Researcher: The target is peptidyl-prolyl cis-trans isomerase C, with this sequence: MFGWNKKKKTASARHILVSDREQCEALKAVIEAGADFAEVAKQHSTCPSGKNGGDLGSFRERQMVKEFNDVVFSAELHKVHGPVKTQFGYHLIEITERSTDK

The starting nanobody, numbered sequentially along its chain, is: QVQLVESGGGSVQAGGSLRLSCAASGKISSDAILGWFRQAPGKEREGVAALNLGYGRTYYADSVKGRFTVSLDNAKNTVYLQMNSLKPEDTALYYCAAIERRYGGGRYYGSYVYWGQGTQVTVSA

Predicted starting complex, target first:
Amino acid sequence: MFGWNKKKKTASARHILVSDREQCEALKAVIEAGADFAEVAKQHSTCPSGKNGGDLGSFRERQMVKEFNDVVFSAELHKVHGPVKTQFGYHLIEITERSTDK
Amino acid sequence: QVQLVESGGGSVQAGGSLRLSCAASGKISSDAILGWFRQAPGKEREGVAALNLGYGRTYYADSVKGRFTVSLDNAKNTVYLQMNSLKPEDTALYYCAAIERRYGGGRYYGSYVYWGQGTQVTVSA
């Protein structure tokens, strides 16, 4: 039997992953003072995506861990959110596109 | 381990200037972010200005652009914040911080932040 609702929400985001909440807050504050998100990600993110400025590309709803997913599919686009705690550490997240906001 | 000590705070009238200093007591990595932050009573700490040594760039919060300048004197291992055209809204405890990459055994372990204890700036109308 096929699923009756095959539409899935999608989003695009970039993120910075660090292991300490205070570090995450300091990096957020530097970005809010005008530092380039991608440069900070290249310097400080522990995720492999840091090499590409933290870019995660496009993904479907519930493809990421719950805490990350909840922010991406509810929070305001084009703003830096965080610290967001996951099993991987603390994230700064910027949502660049979301299918419900097209 | 790096220790940061701020100085140069004080009281001035609106329109005045102050120069804050942040002396570091250890080697700061060539790719560190050196930043100035402030916290007013009842508010969250906010970023004011930063110098990203890895990219050789400076950044300023919109509220201080054109009035504040961050700089580094490598010979003195000291970061400065020149604050001109001060407003009562600039009243806050000012901190410097160094955000550095941490490595052990050739592996990247994330960022590390060192904070100073702060220096008070009070701007009267």

How does it sit?

Modeller: It lies across two target helices. Its CDR3 meets the target's Gln23, Ala26 and Leu27 on one, and Gln43 and His44 on the other. CDR2 covers the target's Glu39, Gln43 and the loop at Gly34 and Ala35, while the framework reaches Glu22, Ala29, Val30 and Ala33. All structures and binding changes here come from prediction, not measurement. Each design is compared with the best so far, the template.

Researcher: What does glycine in place of the binder's Ser111, in CDR3, do?

Modeller: Predicted affinity rises, and this becomes the template. Serine's side chain touches the target's Gln23 and hydrogen-bonds to His44, whereas glycine keeps only the backbone hydrogen bond to Gln23. The contacts don't explain the gain, though glycine may let the loop settle more comfortably.

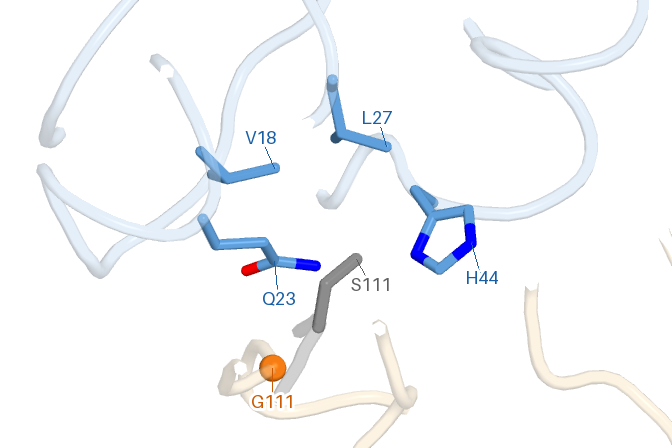
Ser111 to glycine near the target's Gln23 and His44, with the old side chain gray, the new orange and target residues blue. Only one of the repeated predictions is pictured each time, with dashes for its possible hydrogen bonds; the text counts only contacts that most of the models share.

Researcher: And glycine in place of Tyr59 in CDR2, with arginine in place of Ile99 in CDR3?

Modeller: Computed binding goes down sharply, and no reliable pose emerges. In the template, Tyr59 covers the target's Gly34 and Ala35 and hydrogen-bonds to Glu39, while Ile99 rests on Ala26 and Leu27. Removing a ring or pushing a charge into a nonpolar patch could each be responsible.

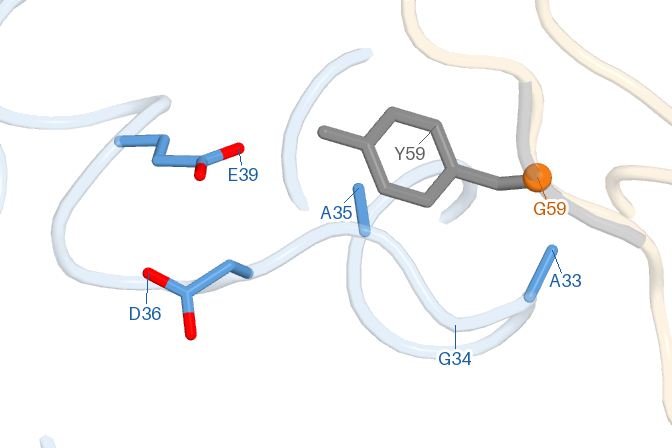
Tyr59 to glycine, laid onto the earlier pose, near the target's Gly34, Ala35 and Glu39.

Researcher: What about leucine in place of Asn52, aspartate in place of Tyr59 and lysine in place of Tyr109?

Modeller: That design is predicted to bind far worse, and its placement is uncertain. Leucine cannot make the hydrogen bond from CDR2's Asn52 to the target's Gln43, and aspartate may be repelled by Glu39. Tyr109, in CDR3, only grazes the target to begin with. The three effects can't be separated.

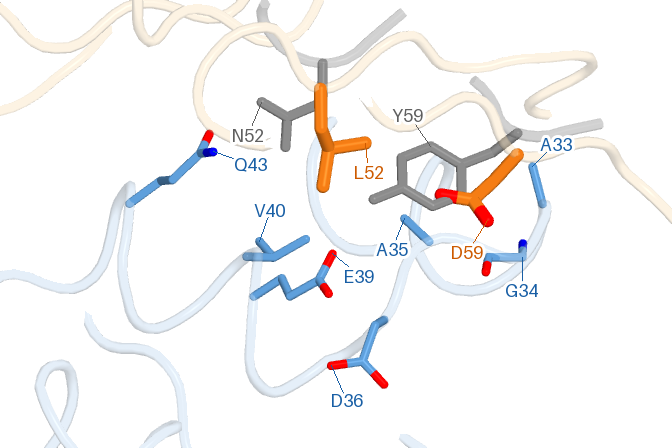
Tyr59 to aspartate and Asn52 to leucine, with the target's Ala35, Glu39 and Gln43.

Researcher: Suppose we have asparagine in place of Tyr59 and phenylalanine in place of Tyr112?

Modeller: Predicted affinity rises greatly, and both swaps enter the template. Asn59 gives up the hydrogen bond to the target's Glu39 but forms two with the backbone of Val30 and Ala33, still touching Gly34 and Ala35. A short, neutral amide plausibly suits this helix end, where backbone groups are exposed. CDR3's position 112 just brushes Gln23 either way, but neither swap is isolated.

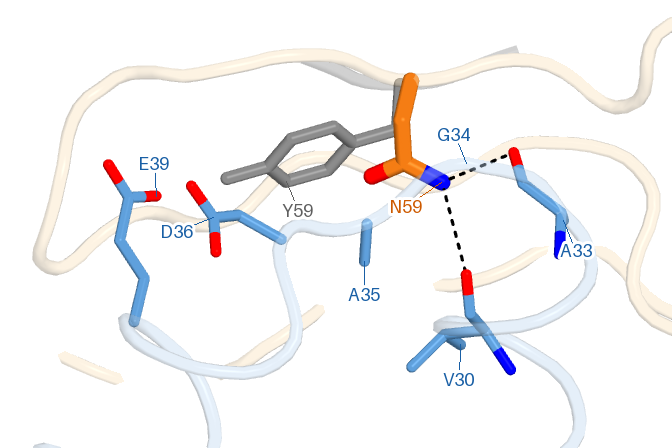
Tyr59 to asparagine beside the target's Val30, Ala33, Gly34 and Ala35.

Researcher: How does lysine fare in place of Arg57, in CDR2?

Modeller: Computed binding holds about level, so arginine stays. Both side chains lie against the target's Glu39 and form a salt bridge with it, suggesting that either long, positive residue will serve.

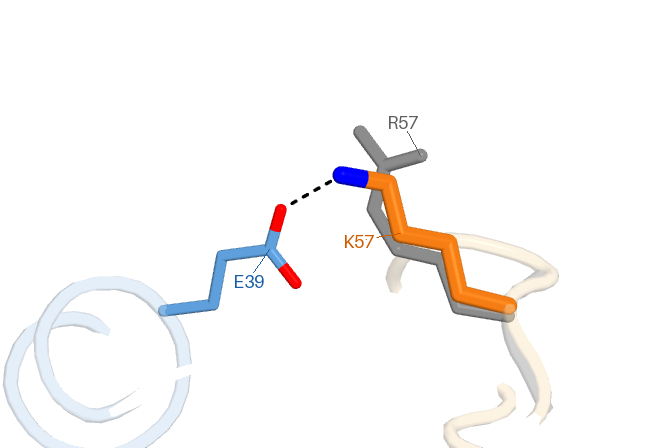
Arg57 to lysine beside the target's Glu39.

Researcher: Then leucine in place of Tyr55, proline in place of Gly110 and glutamine in place of Gly111?

Modeller: Together they are predicted to destabilize the complex. In CDR2, tyrosine spans the target's Glu39 and Gln43, but leucine reaches only Glu39. Neither new CDR3 residue keeps steady contact, so the backbone bond to Gln23 goes, perhaps because replacing two glycines reshapes the loop. The binder's Asn59 also loses both hydrogen bonds.

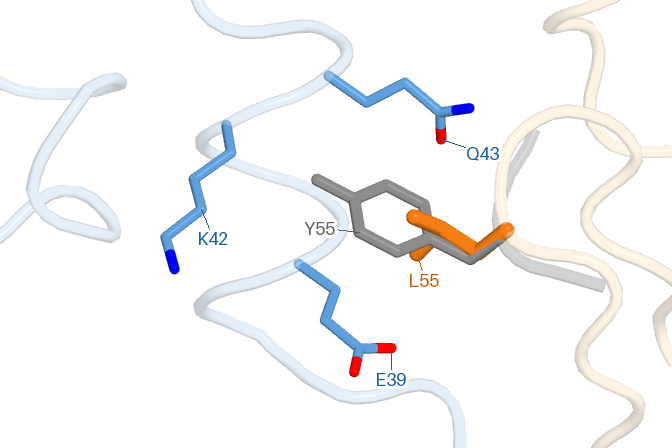
Tyr55 to leucine near the target's Glu39, Lys42 and Gln43.

Researcher: And just leucine in place of Gly110?

Modeller: It is inferior by the score. Glycine skims the target's Ser19, Gln23 and Thr46, whereas leucine finds no lasting partner despite its size. The loop may need glycine's compactness or backbone freedom here.

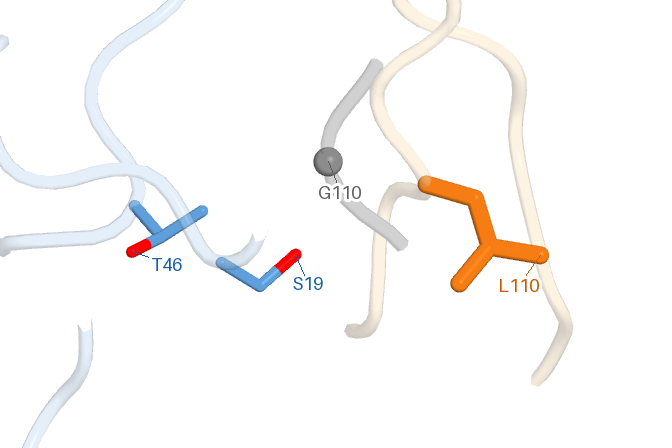
Gly110 to leucine near the target's Ser19 and Thr46.

Researcher: What happens with lysine in place of Tyr55?

Modeller: Predicted affinity falls steeply. Lysine touches the target's Glu39 without forming a salt bridge, and abandons Gln43. The binder's Asp31, in CDR1, loses its backbone bond to Gln43 too, and Asn59 trades its two hydrogen bonds for one to Gly34. A flexible chain seems a poor substitute for a broad ring, even with an acid nearby.

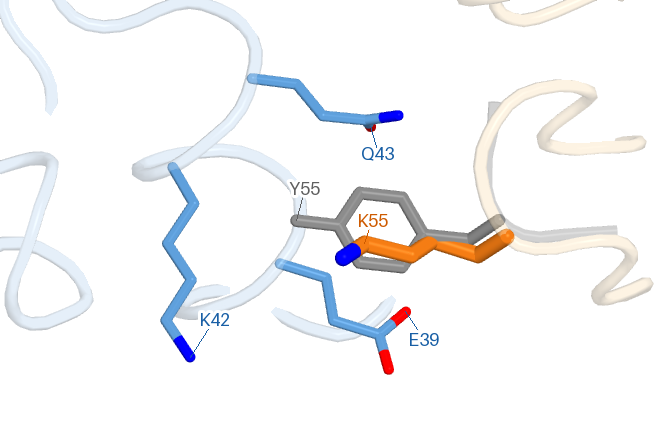
Tyr55 to lysine with the target's Glu39, Lys42 and Gln43.

Researcher: How about aspartate in place of Tyr109?

Modeller: The score is essentially unchanged, and the template stands. Tyrosine only brushes the target's Ser19, and aspartate has no steady contact. A few contacts elsewhere drop out, but this peripheral side chain appears to contribute little.

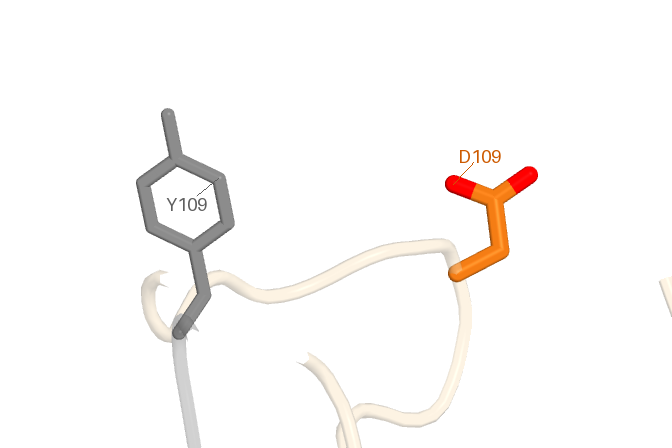
Tyr109 to aspartate, with the old binder laid onto the new pose and no target residue close enough to draw.

Researcher: What of tyrosine in place of Asn59, with phenylalanine in place of Tyr108?

Modeller: The pair is predicted to bind much worse. Tyr59 regains the target's Glu39 but gives up the bonds to the backbone of Val30 and Ala33. In CDR3, Phe108 lies along Gln43 through Thr46, without the hydroxyl that bonds to His44's backbone. Either loss could matter.

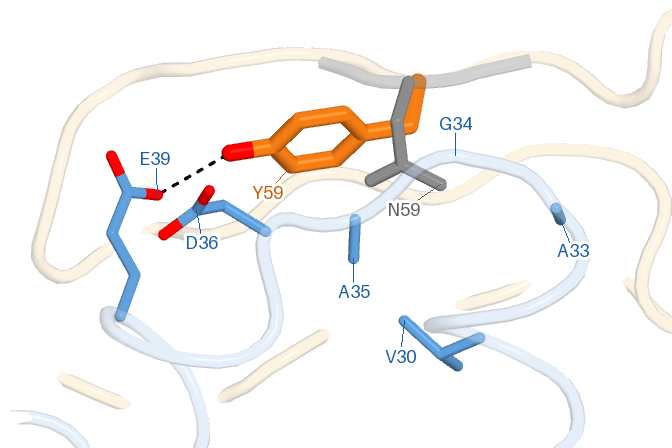
Asn59 to tyrosine near the target's Val30, Ala33 and Glu39.

Researcher: Now tyrosine in place of Asn59, threonine in place of Gly111 and lysine in place of Phe112?

Modeller: Computed binding stays roughly where it is, so nothing is adopted. Tyr59 makes the same trade, while Thr111 adds contact with the target's Gln23 and His44, including a hydrogen bond to the latter. Lys112 has no steady partner. Gains and losses may be cancelling.

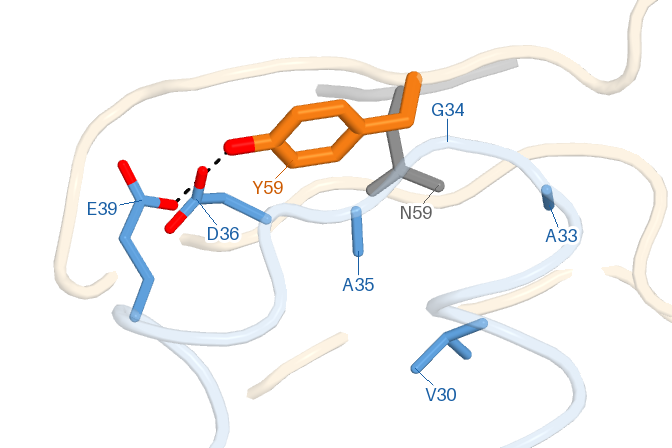
Asn59 to tyrosine beside the target's loop at Gly34 and Ala35.

Researcher: And lysine in place of Arg57, tyrosine in place of Asn59 and serine in place of Gly111?

Modeller: This design is far inferior by the score. Lys57 keeps the salt bridge and Ser111 bonds to the target's His44, but Asn59's hydrogen bonds are gone. The binder's Ala50 and Ala61 also stop nestling against Val30 and Ala33. Since the lysine alone is neutral, undoing the two earlier swaps is the likelier cause.

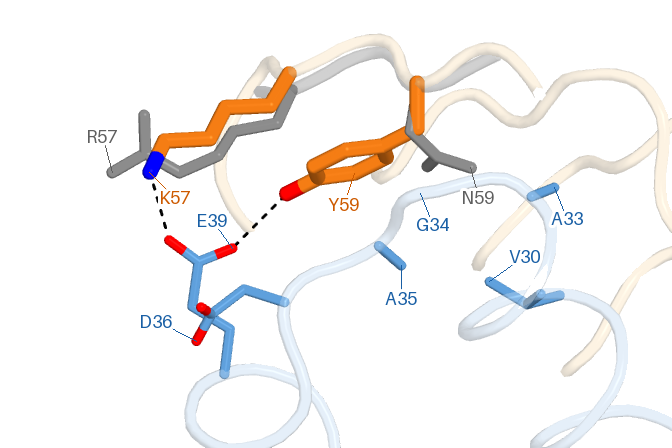
Asn59 to tyrosine and Arg57 to lysine, with the target's Ala33 and Glu39.

Researcher: What about only tyrosine in place of Asn59 and threonine in place of Gly111?

Modeller: Computed binding goes down a long way. Thr111 engages the target's His44, but Tyr59 again lacks the backbone bonds, and the binder's Ala50 and Ala61 lose their close fit. This differs from the roughly neutral three-swap design only in lacking Lys112, so that lysine compensates in this setting, with no direct contact to explain it.

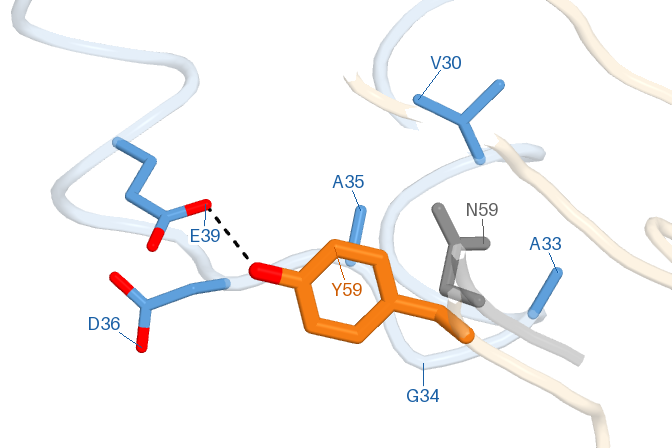
Asn59 to tyrosine with the target's Val30, Ala33, Gly34 and Glu39.

Researcher: Take glycine in place of Ala50, phenylalanine in place of Tyr108 and threonine in place of Gly111.

Modeller: These are predicted to stabilize the complex, and all three join the template. Thr111 keeps the backbone bond to the target's Gln23, fits against Gln23 and His44, and hydrogen-bonds to His44. Phe108 still covers His44 and Thr46 without a hydroxyl. Gly50, in CDR2, lets go of Val30, as does Asn59, which retains its bond to Ala33. Threonine's added contacts may help, but the credit belongs to the set.

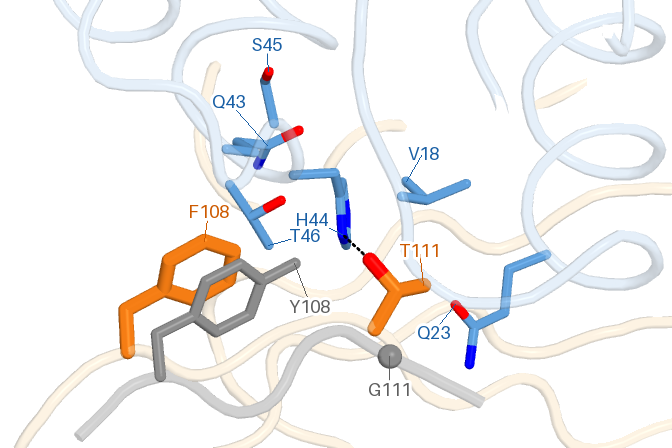
Tyr108 to phenylalanine and Gly111 to threonine around the target's Gln23, His44 and Thr46.

Researcher: What do serine in place of Gly54 and asparagine in place of Tyr55 do to CDR2?

Modeller: Predicted affinity falls. Ser54 gains a hydrogen bond to the target's Gln43 and Asn55 one to Glu39, but the ring's coverage of both disappears, along with the bond from the binder's Asp31 to Gln43. Hydrogen bonds that compete with water may not repay that loss.

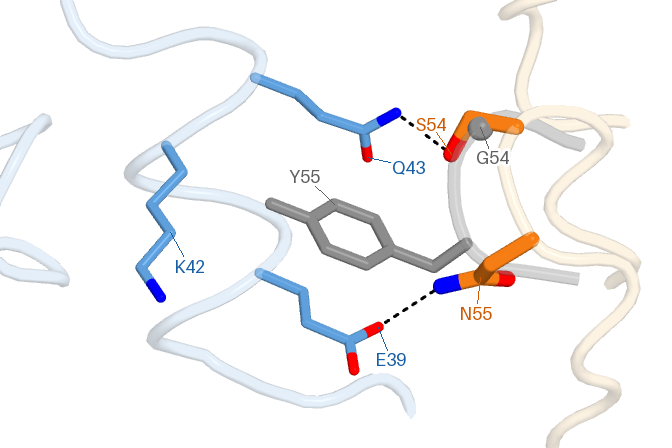
Tyr55 to asparagine and Gly54 to serine beside the target's Glu39 and Gln43.

Researcher: And phenylalanine in place of Tyr55?

Modeller: It is predicted to bind about equally, so tyrosine remains. Phenylalanine covers the target's Glu39 and Gln43 and also touches Lys42. With leucine, lysine and asparagine all appearing in inferior designs, this suggests the ring matters and the hydroxyl is dispensable.

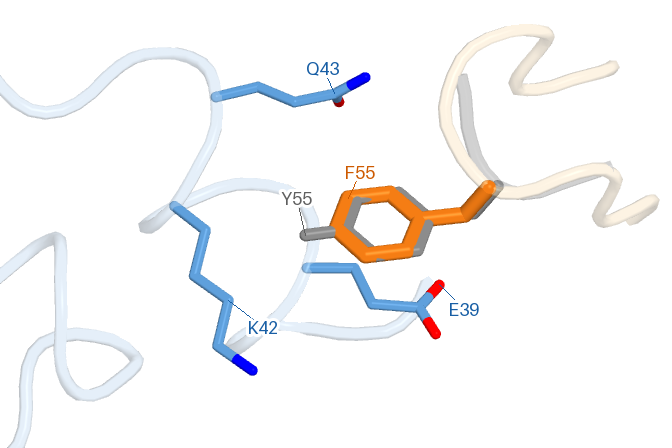
Tyr55 to phenylalanine against the target's Glu39, Lys42 and Gln43.

Researcher: How does valine do in place of Ile99?

Modeller: Computed binding drops drastically, leaving no dependable pose. Isoleucine sits against the target's Ala26 and Leu27, and valine is just one carbon smaller. That carbon may be needed to fill the nonpolar patch, though without a pose this is tentative.

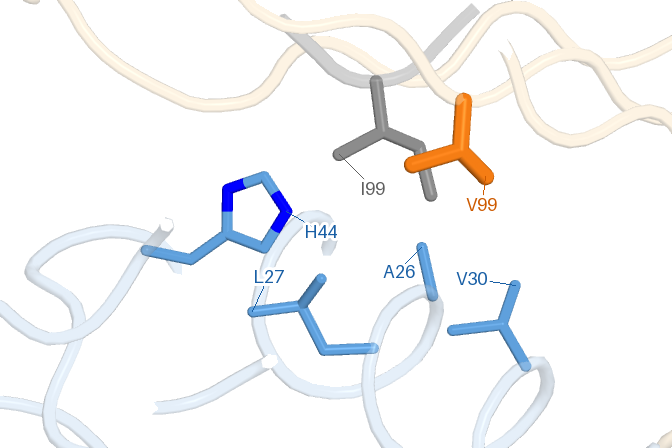
Ile99 to valine near the target's Ala26, Leu27 and Val30.

Researcher: What about leucine in place of Phe108 and serine in place of Thr111?

Modeller: That is inferior by the score. Leucine touches the target's His44 but misses Thr46. Serine keeps both hydrogen bonds but no longer fits snugly against His44. Both swaps shrink the surface around that histidine, which probably accounts for the decline.

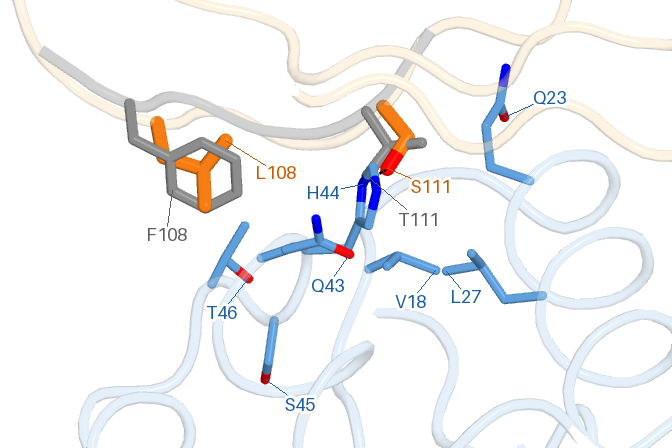
Thr111 to serine and Phe108 to leucine near the target's Gln23, His44 and Thr46.

Researcher: Which design is best overall, and what does this target want?

Modeller: The template with Gly50, Asn59, Phe108, Thr111 and Phe112, predicted to bind far better than the start: QVQLVESGGGSVQAGGSLRLSCAASGKISSDAILGWFRQAPGKEREGVAGLNLGYGRTNYADSVKGRFTVSLDNAKNTVYLQMNSLKPEDTALYYCAAIERRYGGGRFYGTFVYWGQGTQVTVSA

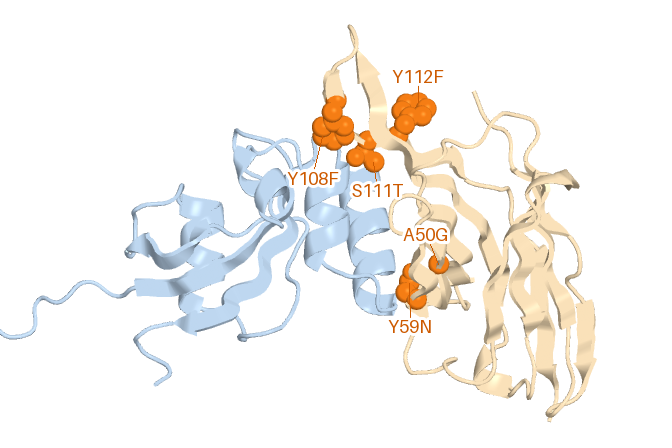
The final complex, target pale blue and binder pale orange, with side chains that differ from the start as orange spheres.

The predictions favor isoleucine at binder position 99 against the target's Ala26 and Leu27, an aromatic ring at 55 across Glu39 and Gln43, and a positive residue at 57 for Glu39. They also favor asparagine at 59, bonding to Ala33's backbone, and phenylalanine at 108 with threonine at 111 around His44, though these are supported only in combinations. Position 109 looks tolerant.

They argue against shortening Ile99, removing the ring at 55, adding bulk at Gly110 and, in most settings, returning tyrosine to 59. On this target, they tend to favor a close fit over extra hydrogen bonds gained at its expense.